Scientist: The target is Molybdopterin synthase catalytic subunit 1 from Actinomycetes, possibly a single domain of it.
Target: MHADHATTGAIMGEPISGGMPATTDATEGHDAAAAADGAARPLVGVREEPLSVDEVLAAVTHPRVGGVVTFLGVVRNHDDGKGVDGLDYSAHPTATDALTRLVQATLRRDGVVTVAAVHRTGHLDVGDLAVVLAVGAEHRGEAFEACRALIDDLKAEVPIWKHQLFDDGSDEWVGTP
Starting binder, a 73-residue minibinder: MKRVYDDPDADFPGVSPEEAAMIRRVFRAFKKYSKNAVLVIDDDDEDPNEFPLIVAYDFDDDDDLAAFLLSAN

Predicted complex (target, then binder):
Amino acid sequence: MHADHATTGAIMGEPISGGMPATTDATEGHDAAAAADGAARPLVGVREEPLSVDEVLAAVTHPRVGGVVTFLGVVRNHDDGKGVDGLDYSAHPTATDALTRLVQATLRRDGVVTVAAVHRTGHLDVGDLAVVLAVGAEHRGEAFEACRALIDDLKAEVPIWKHQLFDDGSDEWVGTP
Amino acid sequence: MKRVYDDPDADFPGVSPEEAAMIRRVFRAFKKYSKNAVLVIDDDDEDPNEFPLIVAYDFDDDDDLAAFLLSAN
């Protein structure tokens, strides 16, 4: 005599005739309500999947943001007398923690509201996005100063290495111990 | 940080056709977010492996563009 309370709502489990699935996947994104408290969770990642500009821009959208500055690092064909066939990026296991620390520092700058920082690892072709950073701030100037500092600090402090591949099959390692 | 563009169809001197196509694609995507978006190509960035693109836009303030241009020096 124990689970009696649930039977009163014997509503048929038949889904709405629209066949509405549990697509309200709002379980992943209460973003409207969470955004009320600002960007408590910046987007930070070091990953092999291709980077998405749309993902980054969504992460820095916020009612208090008046300006956004985005830095994109694009694998280029830089010629030292050879064609560049691509780059391999390797990340030290601590790279995500290092990037997270820089993002948290950037969030503490005056006027900064939102930050996103994602770096790709693995093999990238010329034209692929290696890194996307974005800062949303109350004003665009604050976003620019913060984004520029973040770019510089990422390149100086986050342990991600490059291995350049040339189109003749040769390669060069940076910092091969 | 000397070259600022407001038109995705601009010429980008010194940029390969592949890079220019990617730049235009990216810049057009940002223009969907804000008509005030500007692209900055940072000629002072000395990274031989990555082409630096900076895209800036605002949502609300017209005077922020002027301040950004002064600070993007």
């Amino acid at each position: 005599m124990h689970a009696d309370h649930a039977t009163t709502g014997a509503i048929m489990g038949e889904p709405i005739s629209g066949g509405m699935p549990a697509t309200t996947d709002a379980t992943e994104g209460h973003d409207a309500a969470a955004a009320a408290d600002g960007a408590a969770r910046p987007l930070v990642g070091v990953r092999e999947e291709p980077l998405s500009v749309d993902e980054v821009l969504a992460a820095v959208t916020h009612p208090r943001v008046g300006g956004v500055v985005t830095f994109l690092g694009v694998v280029r064909n830089h010629d030292d007398g050879k064609g560049v066939d691509g780059l391999d990026y390797s990340a030290h296991p601590t790279a995500t923690d290092a990037l997270t620390r820089l993002v948290q520092a950037t969030l503490r700058r005056d006027g900064v509201v939102t930050v996103a920082a994602v770096h790709r690892t693995g093999h990238l072709d010329v034209g692929d996005l290696a890194v996307v950073l974005a800062v949303g701030a109350e004003h665009r100037g604050e976003a620019f100063e913060a984004c520029r500092a973040l770019i510089d600090d990422l390149k100086a402090e986050v342990p991600i290495w490059k291995h350049q591949l040339f189109d003749d099959g040769s390669d060069e390692w940076v910092g091969t111990p | 940080m000397k070259r600022v563009y407001d038109d995705p169809d601009a010429d980008f001197p010194g940029v390969s056709p592949e890079e220019a196509a990617m730049i235009r694609r990216v810049f057009r995507a940002f223009k969907k977010y804000s008509k005030n978006a500007v692209l900055v190509i940072d000629d002072d960035d000395e990274d031989p492996n990555e082409f630096p693109l900076i895209v800036a836009y605002d949502f609300d303030d017209d005077d922020d563009l002027a301040a950004f241009l002064l600070s993007a020096n």
The structures and effects discussed here are all computed, expected from a structure prediction model, and real binding may differ. Take E50S with A56N. In the start, binder E50 sits on a strand, against target G73, with an H-bond to Y89 and a salt bridge to K162. A56, on the same strand, only grazes V68 and V69. What happens?

Colleague: The pair is predicted to impair binding, so the start remains the running best. S50 keeps none of those contacts and has only a backbone H-bond to R76, while N56 pairs with V68 through its backbone and rests against it. The binder also shifts, and N49 and F51 lose their backbone pairing with R76 and V74. That lost pairing probably matters, but the two edits can't be separated.

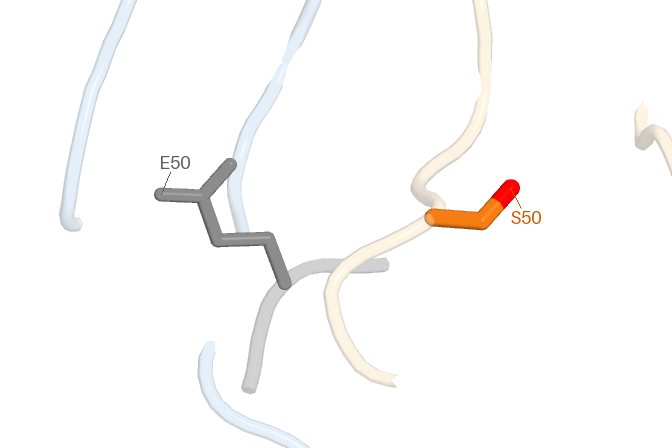
Close-up of E50S, with the old side chain gray and the new one orange, the old binder laid onto the new pose; no target residue is close enough to be drawn. These views use one predicted model apiece and draw its polar contacts as dashes; the text counts only contacts that most of the models share.

Scientist: Now K32R and F59Y, made together. K32 is on the first helix with no steady target contact, and F59, in the loop after the strand, makes only light contact with G66 and V68.

Colleague: This design is predicted to improve binding by a large margin, and it becomes the running best. R32 forms a salt bridge with target D54, and Y59 pairs with G66 through its backbone and lies against it. The new pairing of opposite charges is a plausible contributor, though the design doesn't show how much each edit brings.

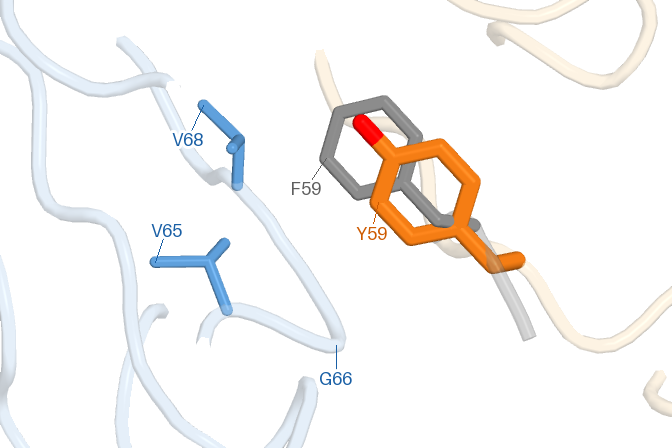
Close-up of F59Y, with target residues V65, G66 and V68.

Scientist: Next is M22Q, on the first helix. M22 lies against V74, G127, D128 and L129. What does a polar side chain do there?

Colleague: It is predicted to improve binding, and Q22 is carried forward. The glutamine still touches V74, G127 and L129, and its side chain adds an H-bond to the backbone of G127. A likely reason is that this spot, partly greasy and partly exposed backbone, suits a side chain that can serve both.

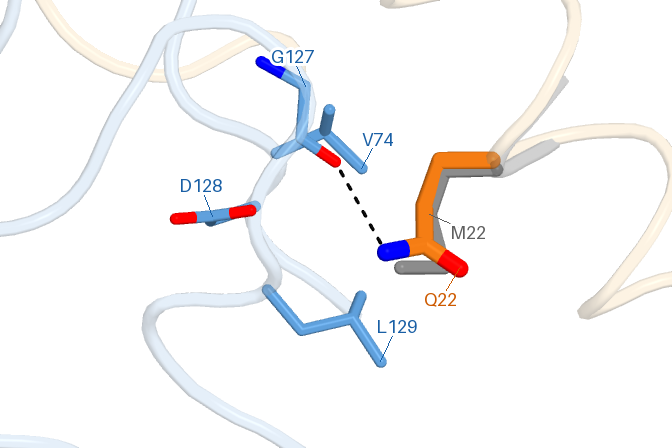
Close-up of M22Q, with target residues V74, G127, D128 and L129.

Scientist: What about Y57M? Y57 is on the binder's strand, where its backbone pairs with V68 and its side chain covers the same residue.

Colleague: The edit is predicted to impair binding, and Y57 stays. Yet M57 keeps both the pairing and the contact with V68. The losses are elsewhere: binder Y33 no longer reaches A58, and F51 no longer touches V74. The contacts at position 57 itself don't explain the result.

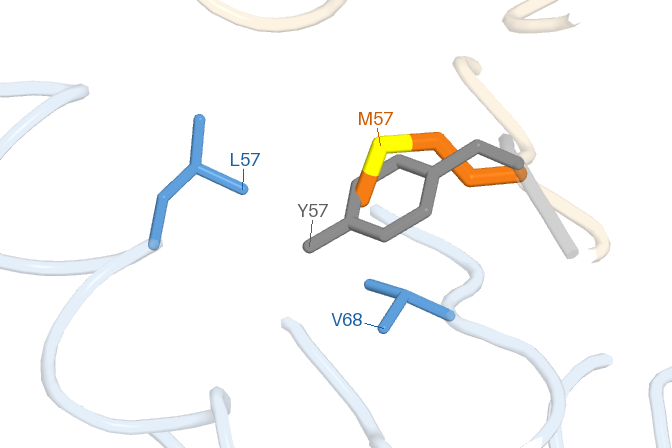
Close-up of Y57M, with target residues L57 and V68.

Scientist: The same position again, with a charge: Y57R, together with A29L. A29 is on the first helix, against V53.

Colleague: That design is predicted to impair binding severely, so neither edit is kept. L29 still touches V53, but R57 gives up both contacts with V68 and ends up against target R140, and the binder shifts. Placing positive charge beside positive charge is a likely part of the problem, although A29L was not tested alone.

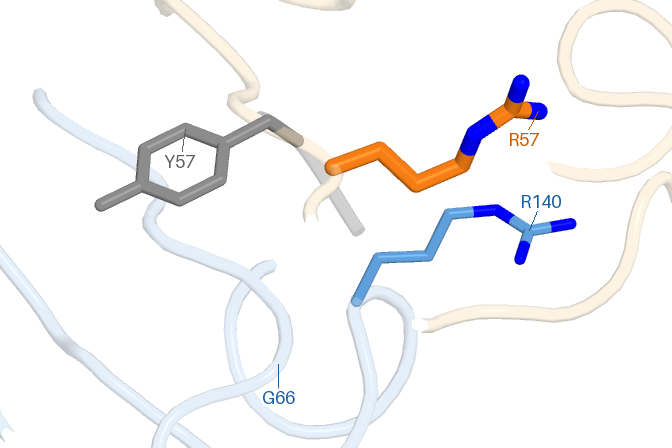
Close-up of Y57R, the old binder laid onto the new pose, with target residues G66 and R140.

Scientist: Then D43P with F51L. D43 is in a loop and has no steady contact. F51, on the strand, pairs with V74 through its backbone, and its ring touches V74 and R76.

Colleague: Together they are predicted to improve binding, and both enter the running best. P43 makes a backbone H-bond to R76. L51 keeps the backbone pairing and the contact with R76, but its side chain leaves V74. Elsewhere, D63 gains a salt bridge with R140 and N73 an H-bond to R148. Those extra polar contacts may help, but neither edit can claim the gain.

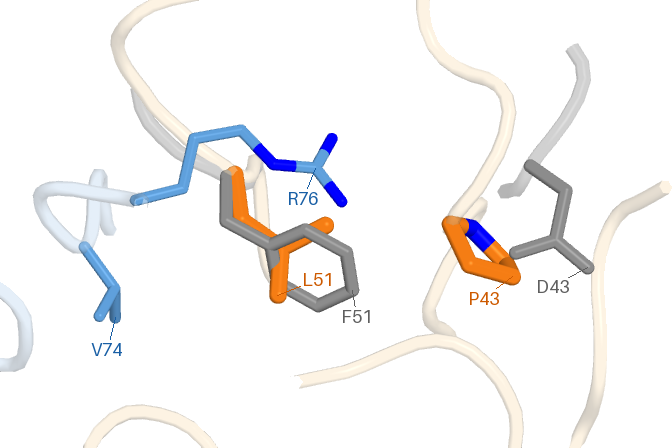
Close-up of F51L and D43P, with target residues V74 and R76.

Scientist: Now F30H and E50L. F30, on the first helix, fills a patch made by V53, L57 and T70. E50 now has its H-bond to Y89 and its salt bridge to K162.

Colleague: Binding is predicted to stay about the same, so the running best is unchanged. H30 leaves V53 but keeps L57 and T70, adding an H-bond to T70. L50 swaps its polar contacts for greasy ones with V75 and A130. Those neighbours probably offset the lost charge pair.

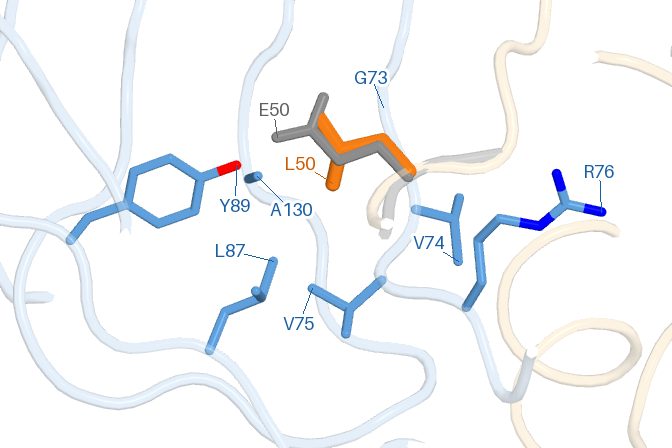
Close-up of E50L, with target residues G73, V74, V75, R76, L87, Y89 and A130.

Scientist: L53A and D64K come next. L53, mid-strand, pairs with L72 through its backbone and covers L72 and V74. D64, in the loop before the second helix, lightly touches R140.

Colleague: The design is predicted to impair binding severely, and it is dropped. The binder settles in a different place: A53 has no steady contact, and K64 pairs with V68 through its backbone. Alanine is probably too small to replace leucine's greasy contact, but D64K also changes a charge, so the blame is shared.

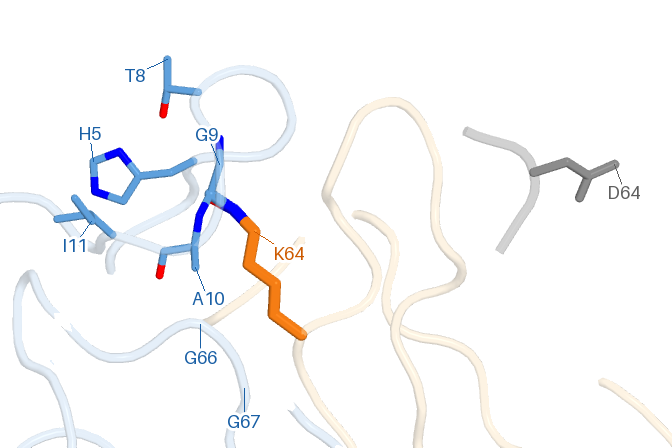
Close-up of D64K, the old binder laid onto the new pose, with target residues H5, T8, G9, A10, I11, G66 and G67.

Scientist: And larger side chains on that strand, E50F with L53F? The old contacts are those we have just covered: Y89 and K162 for E50, L72 and V74 for L53.

Colleague: The pair is predicted to impair binding, so E50 and L53 stay. F50 only grazes R148. F53 moves onto F71 and F144 and loses the backbone pairing with L72. The rings may simply be too bulky here, though the design doesn't say which one does the harm.

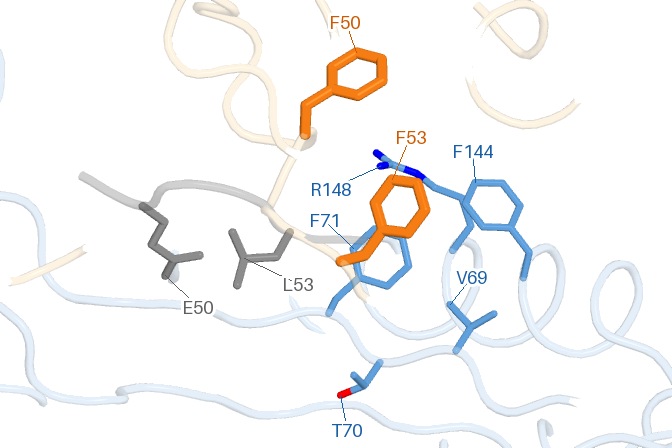
Close-up of E50F and L53F, the old binder laid onto the new pose, with target residues V69, T70, F71, F144 and R148.

Scientist: Consider N49S with D63T. N49, in the loop before the strand, pairs with R76 through its backbone, touches L87, K162 and V174, and H-bonds to Q164. D63, in a later loop, has a salt bridge with R140.

Colleague: This is predicted to impair binding severely, and the running best stands. The binder lands in a different place. S49 is left with slight contact to R76, and T63 has an H-bond to the backbone of V65. Losing the negative charge that met R140 may contribute, but N49S changes at the same time.

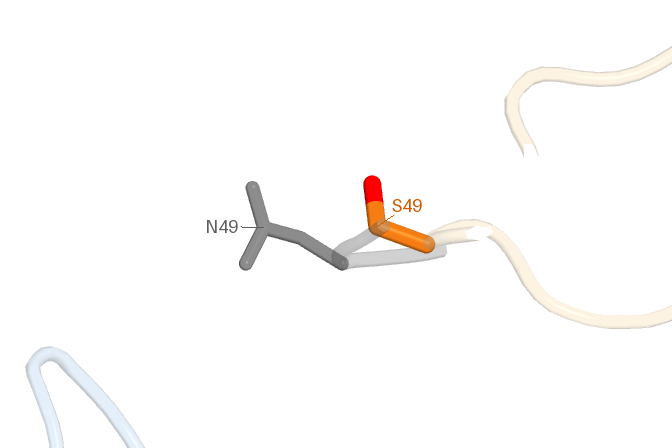
Close-up of N49S, the old binder laid onto the new pose; no target residue is close enough to be drawn.

Scientist: What if position 49 becomes acidic instead, N49D alone?

Colleague: Predicted binding is essentially unchanged, and N49 is retained. D49 keeps the backbone pairing with R76 and the contacts with L87 and K162, and gains a salt bridge to K162. It loses Q164 and V174, while E50 loses its own salt bridge to K162. One acid seems to take over the lysine from the other, which would give little net gain.

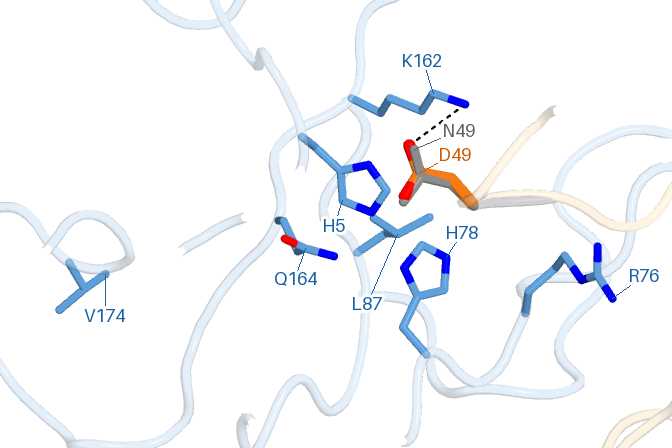
Close-up of N49D, with target residues H5, R76, H78, L87, K162, Q164 and V174.

Scientist: Back to the end of the strand, with Y57N and D58I. Y57 has its two contacts with V68, and D58 lies against R140 with a salt bridge to it.

Colleague: The combination is predicted to impair binding, so both original residues stay. N57 keeps the backbone pairing but no longer covers V68. I58 still touches R140 without the salt bridge. An uncharged side chain can't answer the arginine's charge, which is a likely cost, though not one isolated from Y57N.

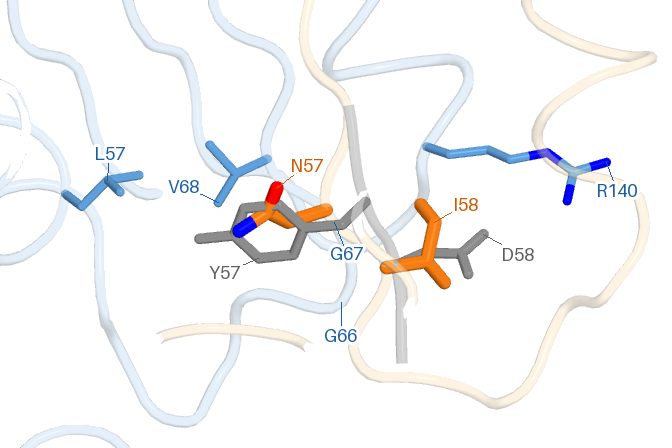
Close-up of Y57N and D58I, with target residues L57, G66, G67, V68 and R140.

Scientist: Can we see F30H on its own? F30 still touches V53, L57 and T70.

Colleague: It is predicted to make no real difference, and F30 remains. H30 gives up V53, keeps L57 and T70, and H-bonds to T70. A polar contact seems to make up for a lost greasy one.

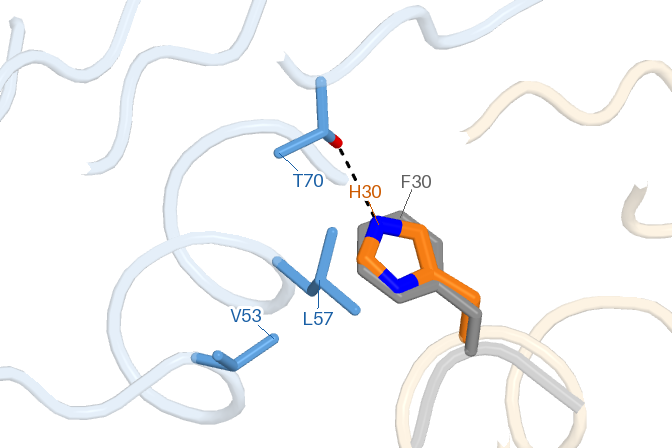
Close-up of F30H, with target residues V53, L57 and T70.

Scientist: And Y59S? Y59 pairs with G66 through its backbone and lies against it.

Colleague: Binding is again predicted to hold level, and Y59 is kept. S59 retains the backbone pairing and adds a side-chain H-bond to the backbone of G66, while D63 loses its salt bridge with R140. The large aromatic ring is apparently not essential here.

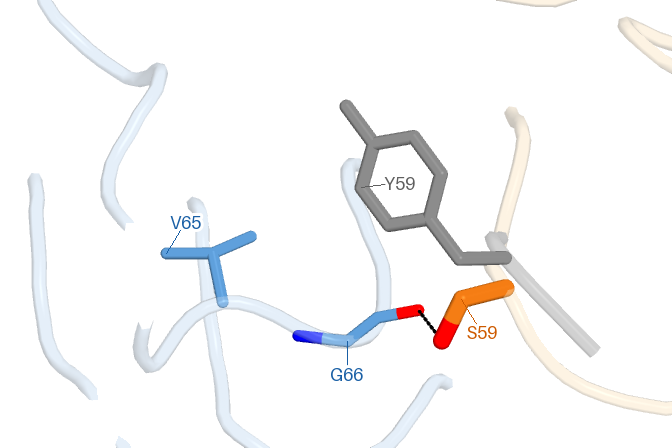
Close-up of Y59S, with target residues V65 and G66.

Scientist: F30Y with D58R, then. That changes the residue against V53, L57 and T70, and the one paired with R140.

Colleague: Together they are predicted to impair binding, and the running best is untouched. Y30 keeps all three contacts and adds an H-bond to T70. R58, however, brings its positive charge close to R140's. That repulsion is the likelier culprit, though F30Y was never tested alone.

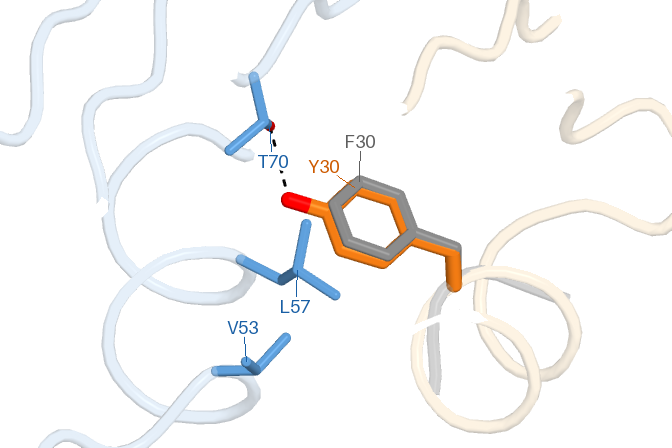
Close-up of F30Y, with target residues V53, L57 and T70.

Scientist: What about N49D and E50L in one design? N49 holds R76, L87, K162, V174 and Q164, and E50 holds Y89 and K162.

Colleague: The prediction is for roughly equal binding, so neither edit is adopted. D49 keeps everything but V174 and adds a salt bridge to K162. L50 rests against G73, V75 and A130. With D49 supplying the negative charge, position 50 can apparently turn greasy at little cost.

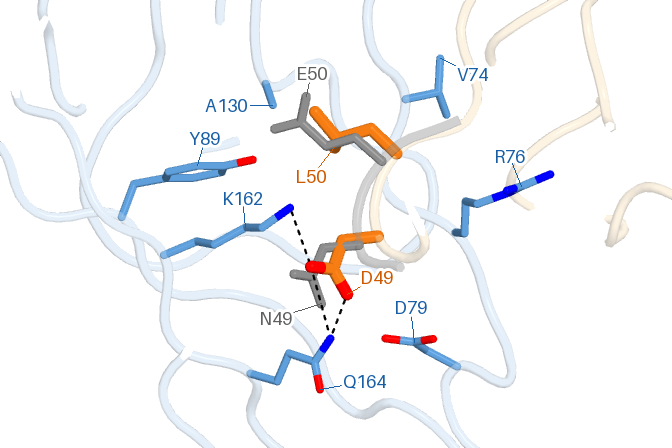
Close-up of N49D and E50L, with target residues V74, R76, D79, Y89, A130, K162 and Q164.

Scientist: Which design is the overall best?

Colleague: The one carrying K32R, F59Y, M22Q, D43P and F51L, which is predicted to improve binding greatly over the start.
Final binder: MKRVYDDPDADFPGVSPEEAAQIRRVFRAFKRYSKNAVLVIDPDDEDPNELPLIVAYDYDDDDDLAAFLLSAN

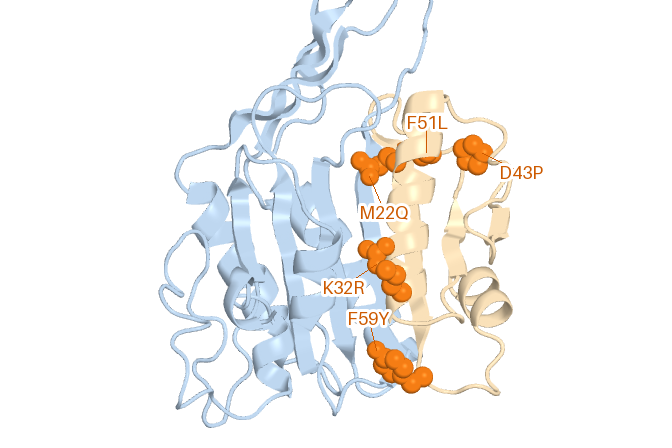
The whole final complex, target pale blue and binder pale orange, with the side chains that differ from the start as orange spheres.

Scientist: So what does this target want from a binder?

Colleague: The predictions favor a strand, binder residues 49 to 59, pairing along target residues 66 to 76. L53 is central: both alanine and phenylalanine there came with losses, though always beside another edit. Position 57 favors tyrosine, since every replacement tried did worse, and methionine did so alone.

On the first helix, position 30 needs a side chain that fills the patch at L57 and T70; phenylalanine and histidine are predicted to serve equally. Position 22 favors glutamine, which can touch V74 and L129 and still bond to G127's backbone. R32 may help by meeting D54.

Around the edges, charge matters. R140 favors acids at 58 and 63, and the designs that removed them did worse, though never as single edits. Near K162, asparagine or aspartate suits position 49, and position 50 accepts glutamate or leucine. Position 59 tolerates tyrosine or serine.

What to avoid is positive charge facing R140, side chains at 53 much smaller or bulkier than leucine, and edits that cost the strand its backbone pairing.